A phenylalanine on one of the target's helices lies against the antibody's light chain, with acidic residues a little further along the sequence facing the heavy chain. The target is thioredoxin from Gammaproteobacteria, and the binder is an antibody Fv. Every structure and every shift in binding described here is computed, and none has been checked by experiment.

Target: MSQIESLQGKEVTVLFGTWCHDSEREVPRLFKLLDQSEVDLQNLTLFAVDRKKTDPDGFAARLELQYTPTIIVSEGGQEIARIIERPLEGLATDLQSQLSP

Starting design: VH: EVQLQESGPSLVKPSQTLSLTCSVTGDTNKALSLSWIRKFPGNKLEYMGYISRKGSTTYHPSLKSRISITRDTSKNQHYLQLSSVTTEDTATYYCANWGLSYWGEGTLVTVSA VL: DIVLTQSPATLSVTPGDSVSLSCRASQSIFGVLHWYQQKSHESPRLLIKYADELESGIPSRFSGSGSGTDFTLSINSVETEDFGMYFCQQNLQKPSTFGGGTKLEIK

Folding the sequences together gives this model.
Amino acid sequence: MSQIESLQGKEVTVLFGTWCHDSEREVPRLFKLLDQSEVDLQNLTLFAVDRKKTDPDGFAARLELQYTPTIIVSEGGQEIARIIERPLEGLATDLQSQLSP
Amino acid sequence: EVQLQESGPSLVKPSQTLSLTCSVTGDTNKALSLSWIRKFPGNKLEYMGYISRKGSTTYHPSLKSRISITRDTSKNQHYLQLSSVTTEDTATYYCANWGLSYWGEGTLVTVSA
Amino acid sequence: DIVLTQSPATLSVTPGDSVSLSCRASQSIFGVLHWYQQKSHESPRLLIKYADELESGIPSRFSGSGSGTDFTLSINSVETEDFGMYFCQQNLQKPSTFGGGTKLEIK
């Protein structure tokens, strides 16, 4: 299917809930996309939140988490793309659209 | 249809640099990105690192100060260098493609005085 | 690092038996877990990707299941060619890590 080479060298943070069916569906899809594209991320952070979509240190709140999973792409510490809950047109398409200049 | 073959010395002395070559034949485009894995005595596998299709490298954190993975695309060869070896680096070394679906035959490297 | 714990360490069976091998992760890896077979004097061979996707060319007597932290490789009616080592691997977080292996041997 689609490849997303524009993720090469980027930072990815995934906010998810272990209680969340959408997270269980979307997280493996992200990894299959990365594998098919042979993308090597600068960093990958998987961050679990509780059923209220919070964490003790307020990390989710600072990232303005509304739904799980949320996939955040960053470069140099700055957010450059975000997929909330599920992609609209497909993970590769939605990310590529947000990452294109 | 891609074939991978490791080569290099089977015996290396402590403090020296271990140097291995992975030669790629057949459908060489399927192994532009390549991983190195080693198997210690006692059947413990360690993913050492890889070089991507674009040439960027990622290393196991415990090895990053002494490992180098490089390639020469004109020769269809990849190289592993591991400096300052100790007897704890004795292992069978493998190269494998990105998805770990094609593996070399492996080469045993013994580090001994 | 994500630790994968495989059990049992050794499983002694007679050909024709059905067996299950366990791999447990120290934290959720969702389903980003792969299974490999390694026979004596051979290189590892990929059997299953993403917990339950059988690799092309692998006999259908092999199957995988699990998600989260608890994963199983099942072999229905073990054949003599199946004896050897089995490893699980997580590829969710770097460094990618392997389990300690299960040796499948003839009783």

Binder residues carry H: or L: for the heavy or light chain and are numbered sequentially along each; target residues have no prefix. The phenylalanine is F31, initially touched by L:V32 and L:L92. Nearby, L:F30 lies across F16, S23, E24, V27 and P28, while the heavy chain hydrogen-bonds to D35, E38 and D40. Each mutant is compared with the parent sequence, meaning the best design so far.

## Mutant 1

Can you tell me if G to R at position H:99 compromises binding?

Prediction: No, binding is essentially intact. The glycine in CDR-H3 has no stable contact, whereas arginine forms a salt bridge with D35 and hydrogen-bonds to the backbone of L34 and V39. However, the binder shifts: H:S33 swaps E38 for D40, H:R53 loses its salt bridge with E38, and H:W98 loses a hydrogen bond to D35. Gains and losses seem to cancel, and the parent sequence stays.

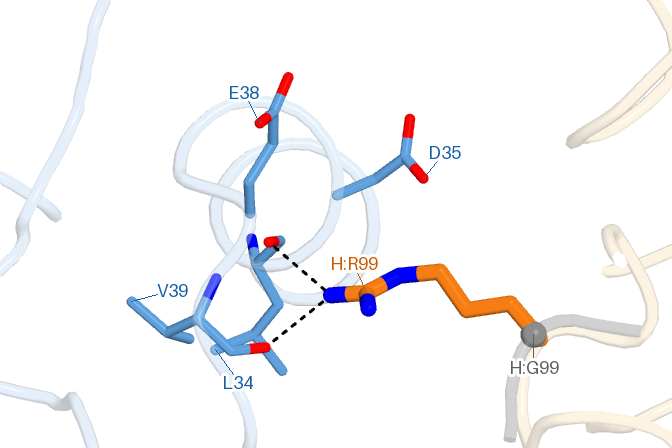
G to R at H:99 near L34, D35, E38 and V39, with the old binder laid onto the new pose; in close-ups the old side chain is gray, the new one orange and target residues blue. These views use one predicted model apiece and draw its polar contacts as dashes; the description keeps to bonds found in a majority of the models.

## Mutant 2

Do S to V at position H:33 and L to K at position L:92 cost us anything in binding?

Prediction: Yes, a great deal. The mutant has no reliable modelled pose, so any explanation rests on the old contacts. Valine cannot make the hydrogen bond from H:S33 to E38, and lysine brings a charge to where leucine meets the nonpolar F31 and L46. Either could be responsible, and both are dropped.

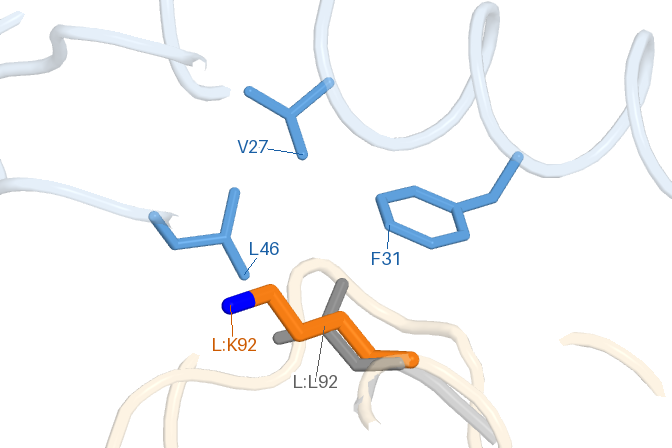
L to K at L:92 near V27, F31 and L46, with the mutant laid onto the parent's pose.

## Mutant 3

So if I introduce Q to Y at position L:93, does binding go down?

Prediction: No, it goes up. Both residues rest against L46 from CDR-L3, but an aromatic ring probably offers that leucine a better nonpolar surface than an amide does. L:S28 also gains contact with T18. This mutant becomes the parent sequence.

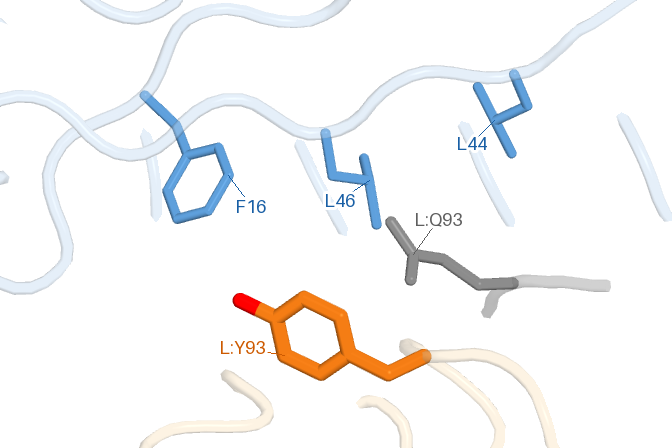
Q to Y at L:93, shown with F16, L44 and L46.

## Mutant 4

Up, down or flat: how does G to R at position H:99 affect binding now that L:Y93 is present?

Prediction: Down, sharply. Arginine again replaces a contact-free glycine, pairs with D35 and shifts the pose, but this time without the backbone bonds to L34 and V39. H:R53 gains a salt bridge with D40, while H:S33 and H:W98 let go of E38 and H:S52 loses its bond to D40. The same change can evidently fare differently in another background, perhaps because the rearrangement now repays less. Glycine stays.

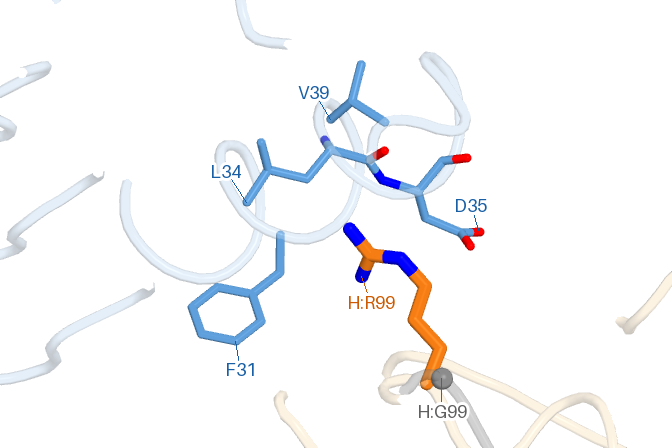
G to R at H:99 near F31, L34, D35 and V39, with the old binder laid onto the new pose.

## Mutant 5

Say we engineer L to F at position L:92. Gain, loss or no real change in binding?

Prediction: Gain. Leucine reaches F31 and L46; phenylalanine keeps both and adds F16 and V27. These four residues form a hydrophobic patch spanning helix and strand, which the larger ring appears to fill more completely. Although L:V32 loses contact with P28, the change is carried forward.

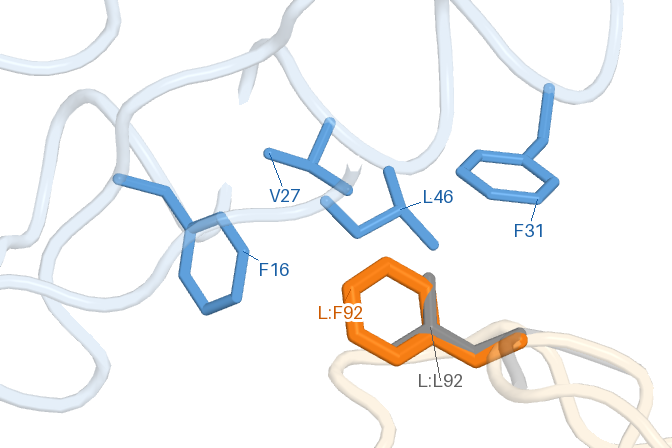
L to F at L:92 among F16, V27, F31 and L46.

## Mutant 6

Can you tell me whether W to R at position H:98 weakens binding?

Prediction: No, it stays about the same. Tryptophan in CDR-H3 lies against D35 and E38. Arginine touches only E38 and forms no salt bridge despite its acidic neighbours, and H:S33 loses its bond to E38. Neither the large ring nor that bond seems essential here, but the parent sequence is kept.

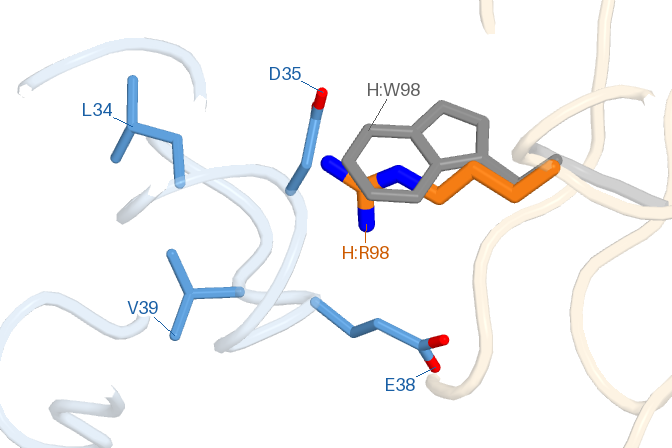
W to R at H:98, shown with L34, D35, E38 and V39.

## Mutant 7

Is there a binding cost to S to K at position H:33 together with F to V at position L:92?

Prediction: Yes, binding weakens. Lysine trades the serine's hydrogen bond to E38 for a salt bridge with D40, and neighbouring heavy-chain contacts rearrange. Valine retains only F31 of the four residues that phenylalanine covers. The underfilled patch is a plausible cause, though the two effects cannot be separated. Neither change is kept.

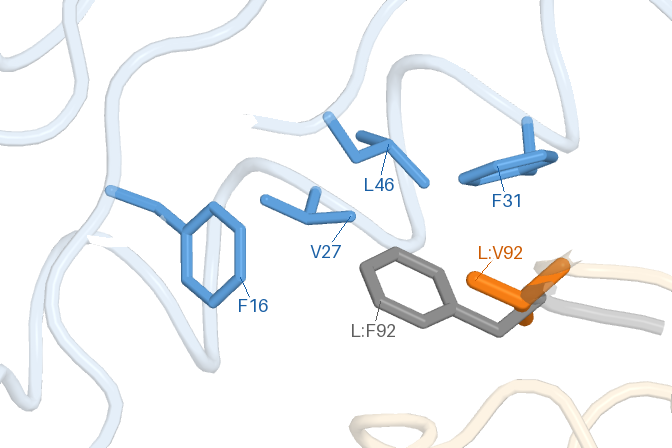
F to V at L:92, shown with F16, V27, F31 and L46.

## Mutant 8

If I introduce S to G at position H:52 and W to Y at position H:98, does binding drop?

Prediction: No, it rises. Glycine gives up the serine's hydrogen bond to D40 and only grazes that residue, but the backbones of H:R53, H:K54 and H:G55 all gain bonds to it. Removing a side chain may let CDR-H2 curl around the aspartate, as backbone NH groups often cradle a carboxylate. Meanwhile, tyrosine at H:98 keeps the tryptophan's contact with D35 and loses E38. The credit belongs to the pair, and both changes enter the parent sequence.

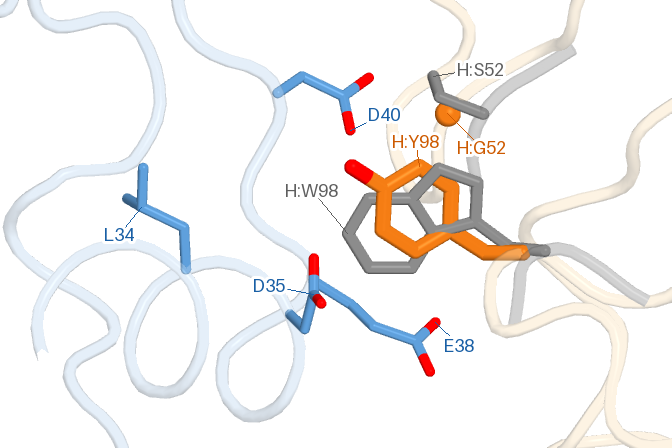
W to Y at H:98 and S to G at H:52, shown with L34, D35, E38 and D40.

## Mutant 9

Does V to L at position L:32 send binding up, send it down or leave it flat?

Prediction: Down. Valine in CDR-L1 touches F31, and leucine adds P28. However, L:Y50 loses both its packing against F31 and its hydrogen bond to that residue's backbone. The longer side chain may crowd out a useful neighbour, a loss that new heavy-chain contacts with Q8 and E38 apparently cannot offset. Valine stays.

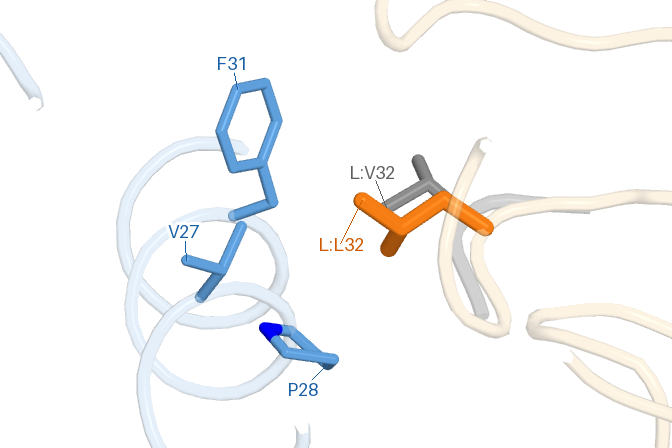
V to L at L:32 beside V27, P28 and F31.

## Mutant 10

Suppose we combine S to D at position H:33 with F to W at position L:30. Gain, loss or no real change?

Prediction: A large loss. No trustworthy pose emerges to explain it. Aspartate would put a negative charge where serine bonds to the acidic E38, and tryptophan would add bulk where phenylalanine already meets F16, T18, S23, E24 and V27. This mutant cannot apportion the blame, and both changes are discarded.

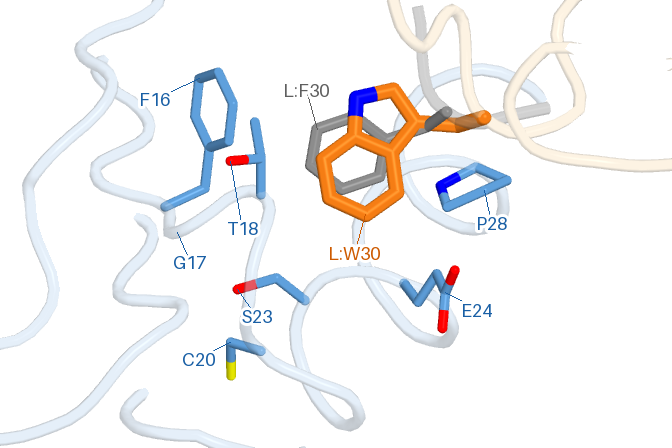
F to W at L:30, shown with F16, G17, T18, C20, S23, E24 and P28.

## Mutant 11

Can you tell me if R to K at position H:53 compromises binding?

Prediction: No, binding is largely unchanged. Arginine makes a salt bridge with E5, bonds to the backbone of E38 and uses its own backbone to hold D40. Lysine keeps only the bond to D40, which suggests that the other two add little. The parent sequence retains arginine.

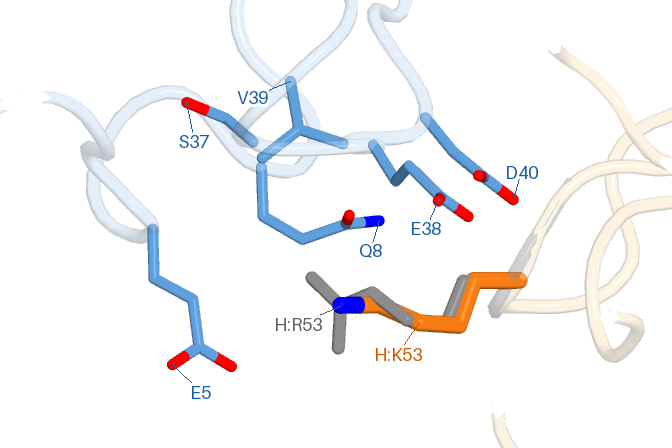
R to K at H:53, shown with E5, Q8, S37, E38, V39 and D40.

## Mutant 12

Do G to Y at position H:52 and F to Y at position L:92 cost us any binding?

Prediction: Yes, heavily. Where glycine scarcely meets D40, tyrosine presses against V39 and D40, and the backbone bonds from H:R53 and H:K54 to D40 disappear. At L:92, tyrosine contacts the same four residues as phenylalanine but brings a hydroxyl to a nonpolar patch. Both a disturbed loop and a poorly accommodated hydroxyl could contribute. Neither change is kept.

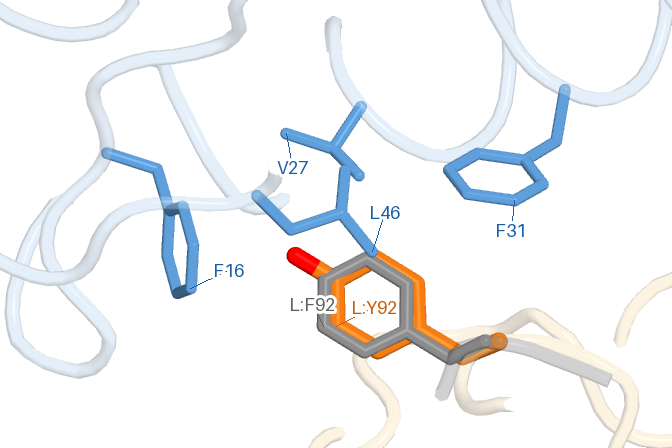
F to Y at L:92 among F16, V27, F31 and L46.

## Mutant 13

So if I introduce S to P at position H:56, does binding go down?

Prediction: No, it holds roughly steady. Serine bonds to D40 through both backbone and side chain. Proline, with neither an NH nor a hydroxyl, simply rests against it, and H:G55 loses its bond too. The contacts do not explain why this costs so little, though proline might compensate by stiffening the loop. Serine stays.

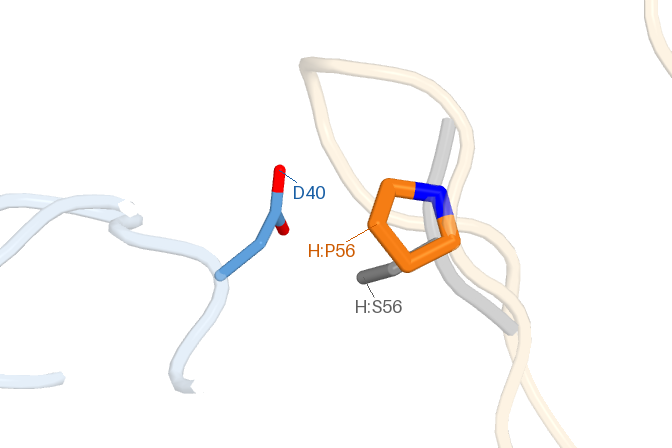
S to P at H:56 next to D40.

## Mutant 14

Up, down or flat: what does F to W at position L:30 do to binding on its own?

Prediction: Far down. Tryptophan keeps all five of the phenylalanine's partners and adds G17. Across the interface, H:R53 gains a salt bridge with E38, but H:R53, H:G55 and H:S56 lose their backbone bonds to D40. The larger ring may reseat the whole binder. This change alone suffices for a large predicted loss, so mutant 10 says little about aspartate at H:33. Phenylalanine stays.

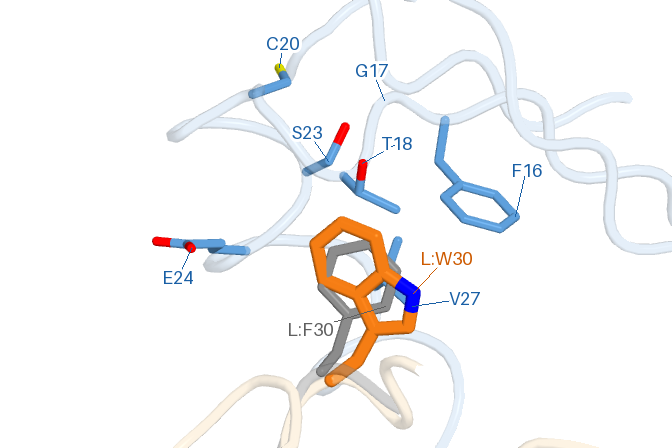
F to W at L:30, shown with F16, G17, T18, S23, E24 and V27.

## Mutant 15

Say we put in R to Y at position H:53. Gain, loss or no real change in binding?

Prediction: Loss, and a large one. Tyrosine only brushes E38 and D40, making none of the arginine's bonds, and H:S56 also loses its backbone bond to D40. Since lysine is tolerated, this position probably needs a flexible, positive side chain that leaves the loop's hold on D40 undisturbed. Arginine stays.

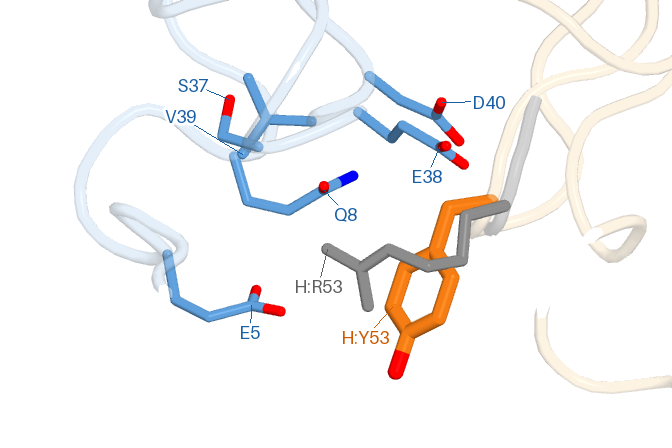
R to Y at H:53, shown with E5, Q8, S37, E38, V39 and D40.

## Mutant 16

Can you tell me whether Y to F at position H:98 harms binding?

Prediction: No, it makes little difference. Both rings lie against D35 and no other contact changes, so the hydroxyl appears dispensable. The parent sequence keeps tyrosine.

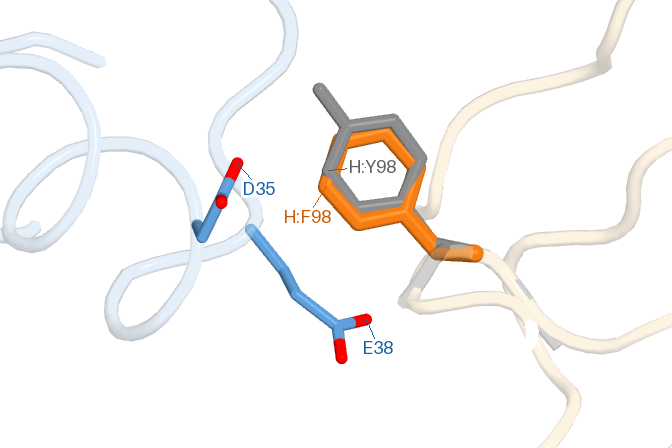
Y to F at H:98 beside D35 and E38.

## The resulting design

The best design is mutant 8, which carries Q to Y at position L:93, L to F at position L:92, S to G at position H:52 and W to Y at position H:98. It has a confidently modelled interface and is predicted to bind far better than the starting design.

Final design: VH: EVQLQESGPSLVKPSQTLSLTCSVTGDTNKALSLSWIRKFPGNKLEYMGYIGRKGSTTYHPSLKSRISITRDTSKNQHYLQLSSVTTEDTATYYCANYGLSYWGEGTLVTVSA VL: DIVLTQSPATLSVTPGDSVSLSCRASQSIFGVLHWYQQKSHESPRLLIKYADELESGIPSRFSGSGSGTDFTLSINSVETEDFGMYFCQQNFYKPSTFGGGTKLEIK

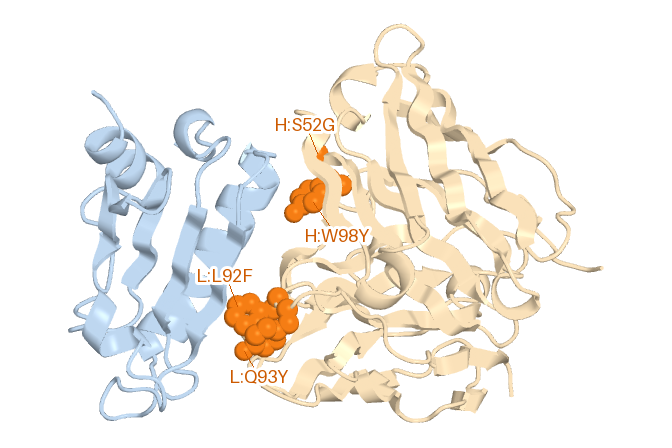
The whole final complex, with the target pale blue, the binder pale orange and side chains that differ from the start as orange spheres.

## What this target wants

On the light chain, the predictions favor well-fitted aromatic rings: phenylalanine at L:92 over F16, V27, F31 and L46, tyrosine at L:93 against L46, and phenylalanine at L:30. A compact valine at L:32 appears to leave room for L:Y50 at F31, and L:E53 pairs with K32 in the final model, although neither L:50 nor L:53 is varied.

On the heavy chain, they favor a CDR-H2 backbone wrapped around D40, with glycine at H:52 and arginine or lysine at H:53. H:98 is permissive, and H:56 tolerates proline. Serine at H:33 bonds to E38, but its replacements are never tested alone.

The predictions argue against extra bulk at L:30 and L:32, tyrosine at H:53 and arginine at H:99. Less certainly, because the changes come in pairs, they disfavor a large residue at H:52 and a small, charged or hydroxyl-bearing one at L:92. An added contact or salt bridge is not enough by itself: the favored designs cover the hydrophobic patch while keeping their hold on D40.